# Side-chain swaps in a minibinder against a streptococcal cyclophilin-like fold protein

The target is a cyclophilin-like fold protein from Streptococcus, or possibly one domain of it.

Target sequence: MRIHQRLGPSDTRHTMVTSPIEIAIQLGEVVVTAYLTDTQVAKTLIANLPLTTMACTGINDACGQIMPLPYQASDVQGGWFNGDICYDPSGDWFSIYTGGENAKPHLREIFLGQLANANDIKLVNSQLNGDEIPLTLSLKKGEREGNKASGIKI

Starting minibinder sequence: MSKNPFEVREYEGKYIVVKKLGDDPDVVAPISPPFNIAAGSFSYAADPETKEIETFDTEEEAEEFAKKLGEVYEKKKRERRERLDGDD

Backbone model:
């Protein structure tokens, strides 16, 4: 996994493919669309949707624990662009970044995709209150009936 | 840690551990195998019809599991906050 010792601002950060898969992200009171890439790590996450967790919020991100995802060295990037969606294997975090894209270029992030609309960065950022808030990930309507288990009543 | 988000519930004659998903106590995410508490690795049952919910024979086993989960979760959360928001 230590495939590189240094990632500067010019190091390769991933960008979206031409035919990404759409997901809906509900974070607290907002719903935004994200595009996921075609890597095994992203497809594995997609295969496990829907899912619901609690996101912790920071200055520049919201992140919720999910399950372990398989990834390749080629999925790793140094830091993030604002709007990136990444996986952090140190705690199995699904991460939405809203700021600080040049502050920590040495951190290893596993690219999953990005917010579909850059204007939604402000919406996600409005939910970053320093507390935990609900986070739900889901596919488009065609998958909704098979995914009711997320947040099920018991 | 201010409170443990994981709770024990009775389910089909056994005990399960769930994570609360907000203010409605009936809306929860049950813990599903596989998991490794020491590594901080666990998952949730998205649909009981398609994904197995981890069950325990006794309430005491489930309570111990929930307590350990809460401790690891808070540790991982704090470590991430320090890494991303801290400069030390």

All structures here, and all verdicts on whether a swap strengthens, weakens or maintains binding, come from computation rather than measurement.

## The binder's sheet and helix

When Val27Pro is introduced into the starting design, the predicted complex is about as tight as before. Val27, in the binder's third strand, only grazes target Ile152, and proline makes no lasting contact. The pose shifts: binder Lys19 and Leu21 leave target Met54 and binder Asp26 leaves target Lys153, while the binder's tail meets target Lys104. The starting design remains the working design.

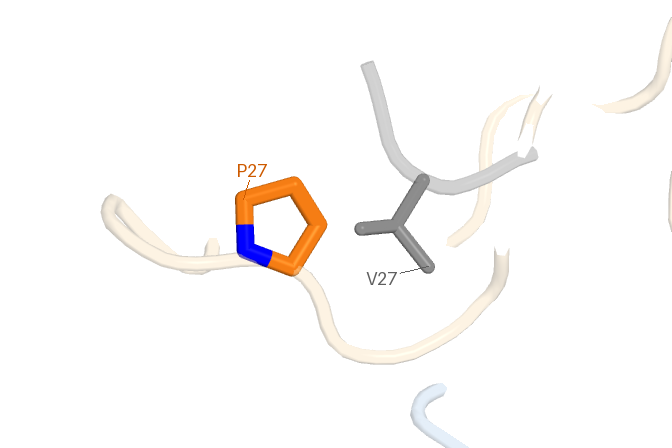
Val27Pro, with the old binder laid onto the new pose and no target residue near enough to draw; close-ups show old side chains in gray, new ones in orange and target residues in blue. Only one of the repeated predictions is pictured each time, with dashes for its possible hydrogen bonds; only those that persist from model to model count as bonds in the text.

The Arg80His and Asp85Glu variant's predicted affinity stays roughly level with the working design. In the binder's helix, Arg80 forms salt bridges with target Asp61 and Asp88 and hydrogen bonds to Ser95 and Tyr97. Histidine gives these up, but still rests on target Cys63 and Trp93 and hydrogen bonds to Asp88 and Trp93, which may compensate. Glu85 keeps the aspartate's hydrogen bond to the target's Ile59 backbone, along with its like charge near Asp61. Neither swap is kept.

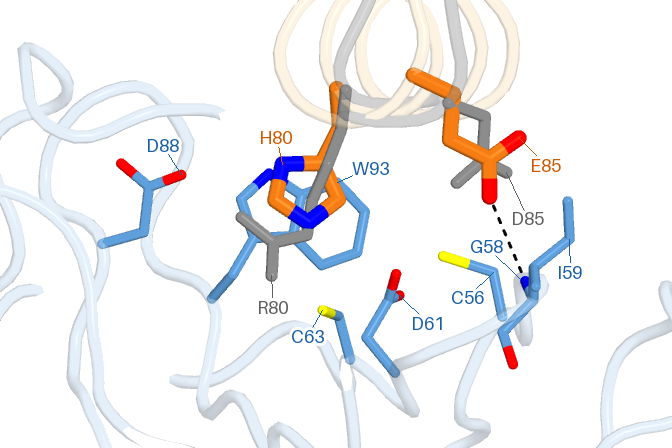
Arg80His and Asp85Glu, with target Cys56, Gly58, Ile59, Asp61, Cys63, Asp88 and Trp93.

For predicted binding, Ser41Ala with Leu84Trp is neutral. The binder's loop residue Ser41 hardly reaches the target here, and alanine has no stable contact. On the helix, Leu84 touches target Trp80, whereas the larger tryptophan also covers Asp88, Tyr97 and Leu107 and hydrogen bonds to Tyr97 and Glu109. Neighboring binder Arg83, however, loses target Asp88, Ser90 and Leu107, so the gains may simply replace what is displaced. The working design is unchanged.

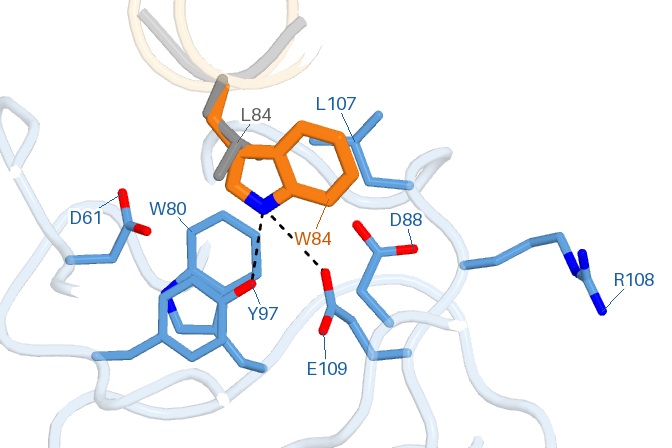
Leu84Trp, with target residues including Trp80, Asp88, Tyr97, Leu107 and Glu109.

The Pro30Ala variant shows improved binding in the model. Pro30, in the binder's third strand, lies against target Ile152. Alanine gives up that contact, while binder Ala46 gains one with target Thr52. Removing proline restores a backbone NH and may let the sheet settle more comfortably, although the contacts alone do not explain the gain. This variant becomes the working design.

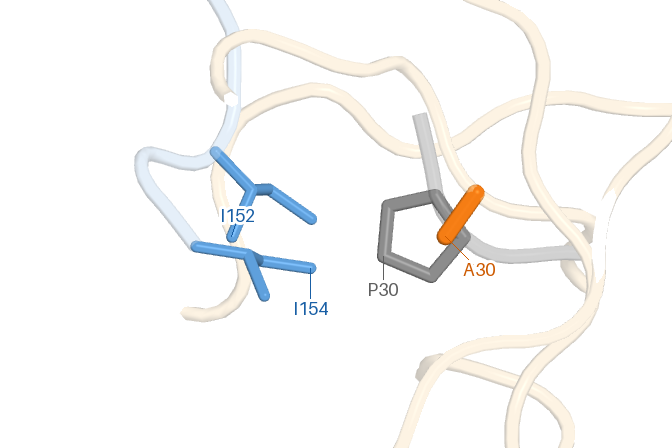
Pro30Ala, with target Ile152 and Ile154.

## The binder's tail and the flanks of the site

For the binder carrying Asp88Gly, predicted association is on par with the working design. The binder's C-terminal Asp88 forms a salt bridge with target Lys104, which glycine only brushes, and binder Arg9 gains contact with target Ile154. A charge pair at a chain end is probably mobile and exposed to water, and so worth little. The swap is not kept.

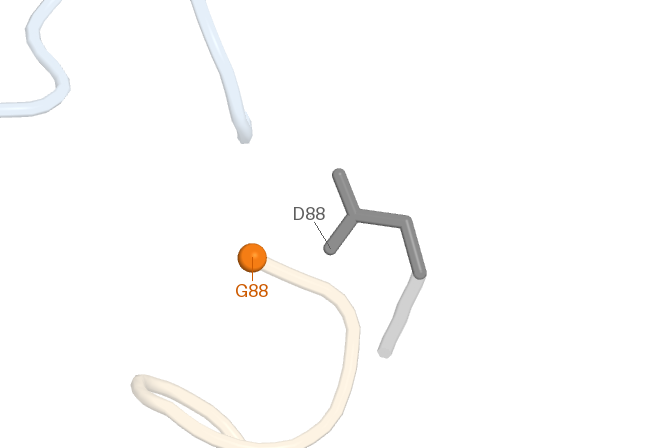
Asp88Gly, with the old binder laid onto the new pose and no target residue near enough to draw.

When Phe42Asp and Lys77Arg are introduced, the modelled complex is weaker. The binder's loop residue Phe42 rests on target Gln65, a contact the small, charged aspartate cannot sustain. On the helix, arginine keeps Lys77's contact with target Cys56 and adds Trp93, but drops the salt bridge to Glu132. Binder Lys19 loses its bridge to Glu132 as well. Either the missing ring or the lost charge pairing could be responsible, and both swaps are discarded.

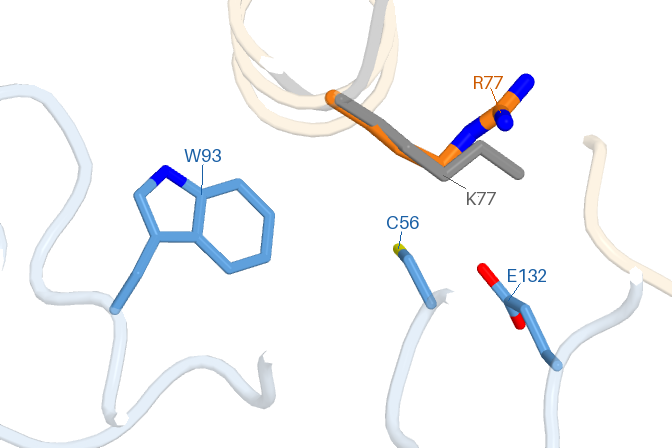
Lys77Arg, with target Cys56, Trp93 and Glu132.

The Ile16Val and Gly22Leu variant's predicted affinity sinks below the working design. Neither Ile16, in the binder's second strand, nor Gly22, in a loop, has a lasting target contact, and their replacements merely skim target Ile154 and Pro134, respectively. The contacts do not account for the decline. The cost may lie within the binder, since glycine allows loop geometries that leucine resists. Neither swap is retained.

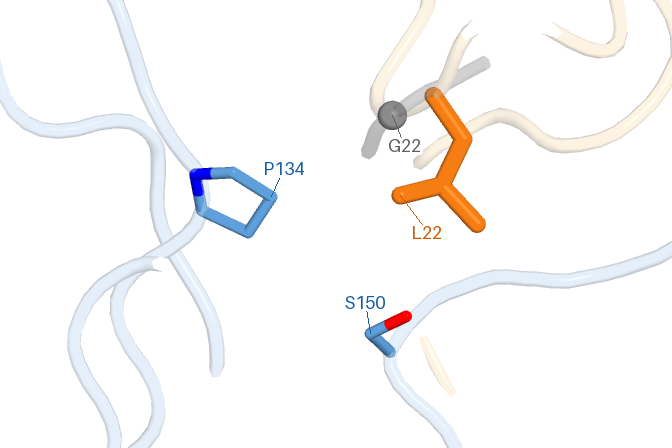
Gly22Leu, with target Pro134 and Ser150.

For predicted binding, Glu10Gln with Ala46Leu is detrimental. Position 10, in the binder's first strand, goes from no stable contact to a glancing one with target Ile154. The binder's Ala46 sits against target Thr52, and leucine extends that contact to Leu51 and Gly151, while binder Leu21 lets go of target Met54. The added bulk may disturb how the binder sits, though its effect is not isolated. The pair is dropped.

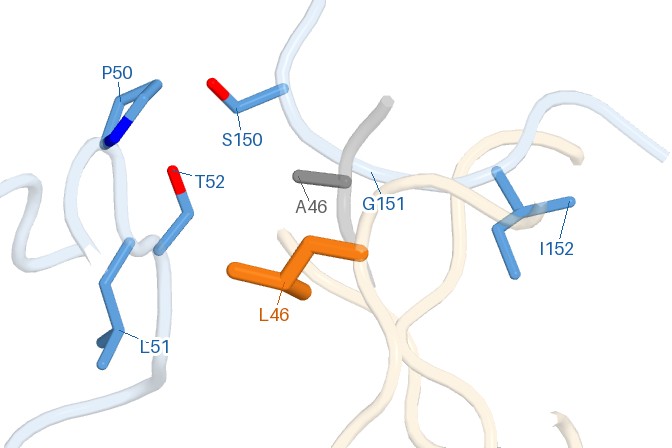
Ala46Leu, with target residues including Leu51, Thr52 and Gly151.

The Ser41Ala variant shows reduced binding in the model. In the working design, binder Ser41 touches target Pro68 and hydrogen bonds to Asp92. Alanine preserves the first contact but lacks the hydroxyl for the second, which likely explains the decline. The same swap was part of a neutral pair earlier, when the serine had no such bond to lose. Serine stays.

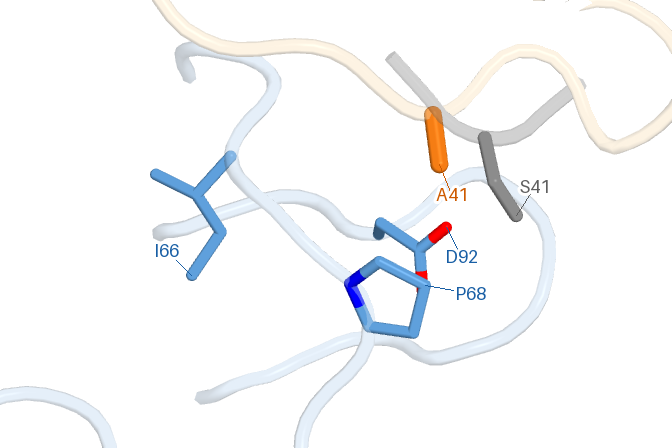
Ser41Ala, with target Ile66, Pro68 and Asp92.

For the binder carrying Asp88Ser, computed association matches the working design. Like glycine, serine at the binder's C-terminus gives up the salt bridge and scarcely meets target Lys104. Binder Arg9 and Val28 gain contacts with target Ile154 and Ile152, respectively. Both replacements suggest that the terminal charge is dispensable, but neither brings a gain, so aspartate remains.

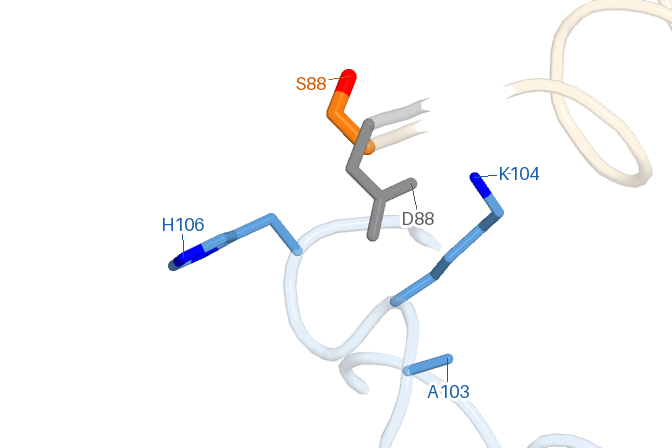
Asp88Ser, with target Ala103, Lys104 and His106.

## The helix face and adjoining loops

When Lys76Glu and Arg83Phe are introduced into the binder's helix, the predicted complex is weaker. Lys76 donates a hydrogen bond to the target's Ser90 backbone, which glutamate cannot do. Phe83 keeps arginine's contact with target Leu107 and its backbone hydrogen bond to Lys104, but loses the salt bridge to Asp88 and the hydrogen bond to Ser90. Together the swaps make the helix more negative opposite an acidic surface, a plausible reason for the decline. Both are discarded.

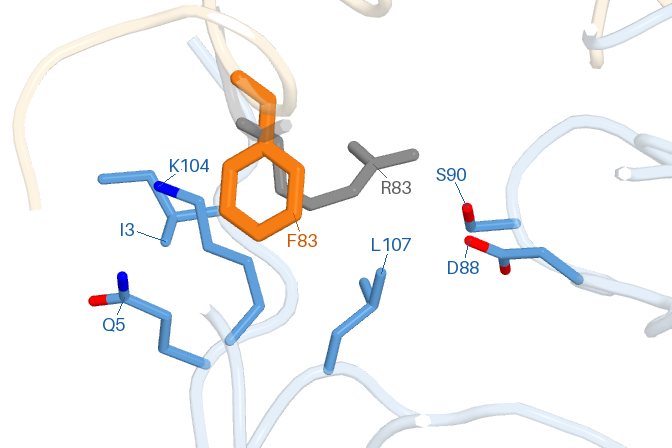
Arg83Phe, with target residues including Asp88, Ser90, Lys104 and Leu107.

The Phe42Tyr and Arg81Lys variant's predicted affinity falls below the working design. Tyrosine preserves the binder loop's contact with target Gln65 and adds a hydrogen bond to it. On the helix, Arg81 lies against target Gly58 and forms a salt bridge with Asp61, whereas the shorter lysine holds neither. Binder Arg83 and Leu84 also lose contacts. This points toward Arg81Lys as the costly swap, without establishing it, and the pair is not kept.

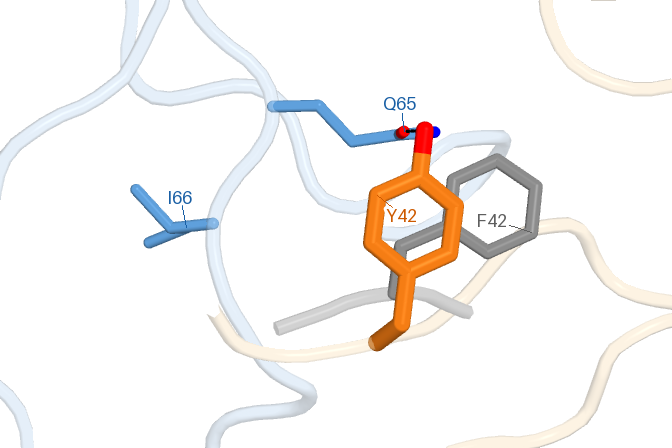
Phe42Tyr, with target Gln65 and Ile66.

For predicted binding, Gly86Glu is neutral. This position, just past the binder's helix, hydrogen bonds to target Lys104 through its backbone, and glutamate does the same. The new side chain adds no contact, so its identity seems to matter little. The working design keeps glycine.

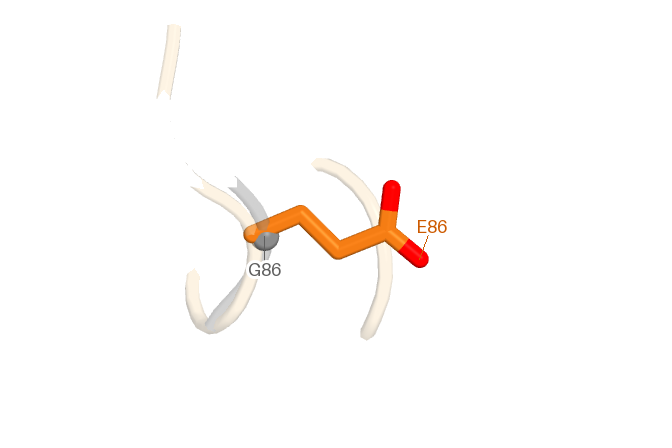
Gly86Glu, with no target residue near enough to draw.

The Tyr73Met variant shows stronger binding in the model. On the binder's helix, Tyr73 touches target Gln65, Trp93 and Glu132 and hydrogen bonds to Glu132, while methionine retains only Gln65. Binder Lys76 now lies against target Gly91 and Trp93 and hydrogen bonds to the Gly91 backbone, and binder Glu74 no longer sits near the like charge of target Glu132. The slimmer, flexible side chain may let its neighbors fit better, outweighing losses that include binder Ser41's bond to target Asp92. Met73 joins Ala30 in the working design.

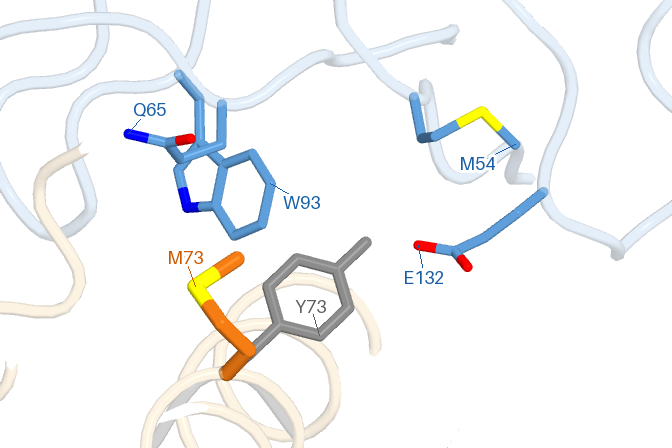
Tyr73Met, with target Met54, Gln65, Trp93 and Glu132.

## The target's C-terminal segment and the region around Trp93

For the binder carrying Val27Glu and Ala45Phe, predicted association is strongly disfavored relative to the working design. Binder Val27 now rests on target Gly151, and glutamate loses that contact. In the binder's fourth strand, Ala45 grazes target Ile152, but phenylalanine finds no stable partner. Binder Tyr11 and Asp26 lose their hold on target Ile154, and binder Asp24 loses its salt bridge to Lys153. The target's C-terminal segment appears to loosen from the sheet, and either swap could contribute. Neither is retained.

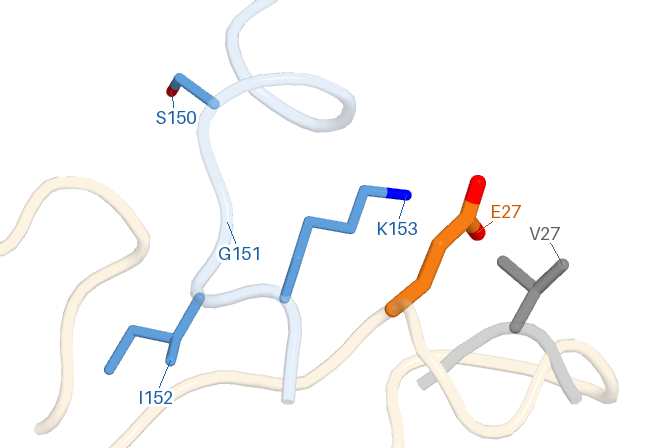
Val27Glu, with target Ser150, Gly151, Ile152 and Lys153.

When Val27Pro is introduced into this working design, the modelled complex is much weaker. The contact with target Gly151 disappears, as do binder Tyr11's contact with target Ile154, the backbone hydrogen bond between binder Asp26 and Ile154, and binder Lys19's salt bridge to target Glu132. Proline lacks a backbone NH and fits strands poorly, so it probably distorts the edge that pairs with the target. The swap may have been tolerated in the starting design because Val27 was hardly engaged and the Asp26 backbone bond had not formed. Valine stays.

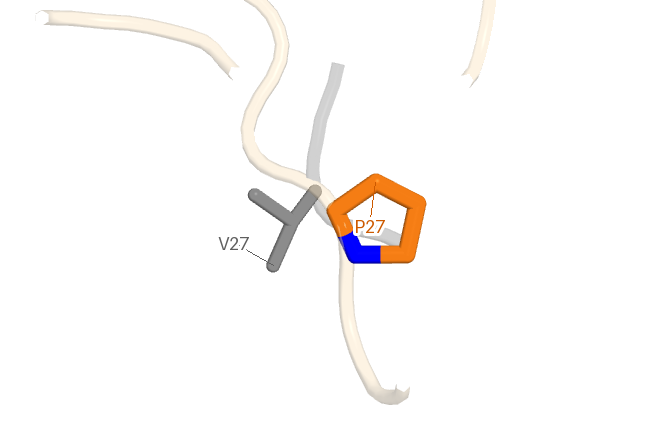
Val27Pro, with the old binder laid onto the new pose and no target residue near enough to draw.

The Phe35Val and Lys77Tyr variant's predicted affinity rises above the working design. Position 35, in a binder loop, has no lasting target contact with either side chain. On the helix, tyrosine keeps Lys77's contacts with target Cys56, Trp93 and Glu132, trading the salt bridge to Glu132 for a hydrogen bond. Binder Lys19 and Arg81 gain contacts with target Glu132 and Thr57, respectively. A ring may suit the nonpolar Cys56 and Trp93 while its hydroxyl serves the glutamate, but an indirect contribution from Val35 cannot be excluded. Both swaps enter the working design.

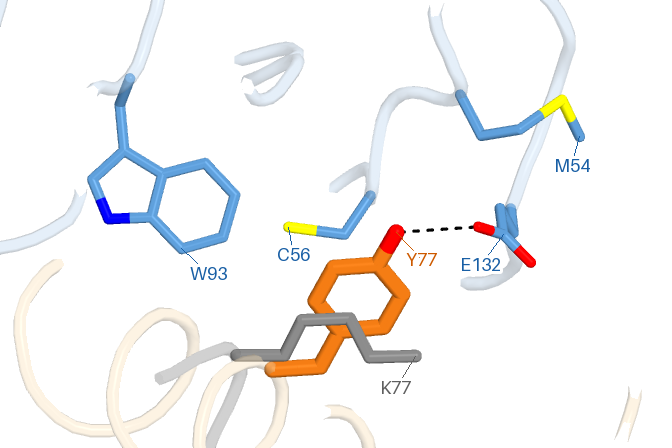
Lys77Tyr, with target Met54, Cys56, Trp93 and Glu132.

For predicted binding, Arg83Asn is neutral. Asparagine at this position in the binder's helix loses the salt bridge to target Asp88 and the contact with Leu107, but keeps the backbone hydrogen bond to Lys104. The arginine side chain therefore seems dispensable here. This suggests that the earlier decline with Lys76Glu and Arg83Phe involved more than losing that bridge. The swap is not adopted.

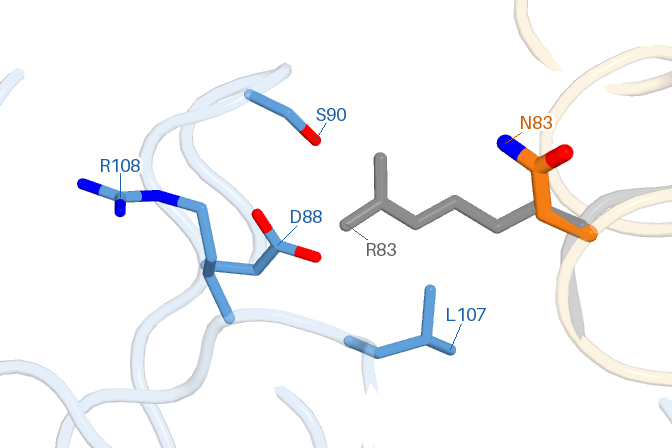
Arg83Asn, with target Asp88, Ser90, Leu107 and Arg108.

## The overall best design

The best design carries Pro30Ala, Phe35Val, Tyr73Met and Lys77Tyr. It is predicted to bind far better than the starting design, and its interface is modelled with confidence.

Final sequence: MSKNPFEVREYEGKYIVVKKLGDDPDVVAAISPPVNIAAGSFSYAADPETKEIETFDTEEEAEEFAKKLGEVMEKKYRERRERLDGDD

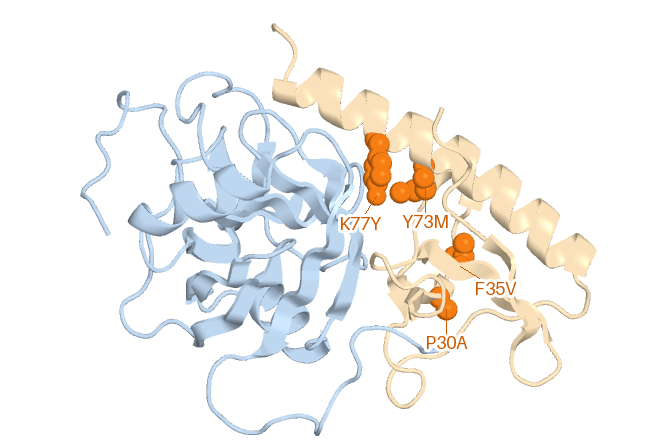
The whole final complex, with the target in pale blue, the binder in pale orange and the side chains that differ from the start as orange spheres.

## What this target wants from a binder

The predictions favor an intact strand edge alongside target Gly151 to Ile154. Binder Asp26 and Val28 supply backbone hydrogen bonds, supported by Tyr11 against target Ile154 and Asp24 paired with Lys153. Valine suits binder position 27, and alanine is preferred to proline at 30. Once this edge is engaged, proline at 27 is strongly disfavored, as is glutamate there combined with phenylalanine at 45.

On the binder's helix, the predictions favor flexible methionine at 73 and, as tested alongside Val35, tyrosine at 77 facing target Cys56, Trp93 and Glu132. Lys76 offers a donor to the target's backbone, and the long Arg81 reaches target Asp61. Both are best kept, although the evidence comes from paired swaps. Binder position 80 accepts arginine or histidine, which both combine packing on target Trp93 with a polar bond to Asp88.

In the binder's loops, the predictions favor a hydroxyl at 41 for target Asp92 and, more tentatively, a ring at 42 against target Gln65 and small residues at 22 and 46. Positions 83 to 86 and 88 tolerate several changes without a predicted gain. Extra contacts alone are a poor guide: the favored designs appear to preserve the strand pairing while letting the helix fit closely around target Trp93.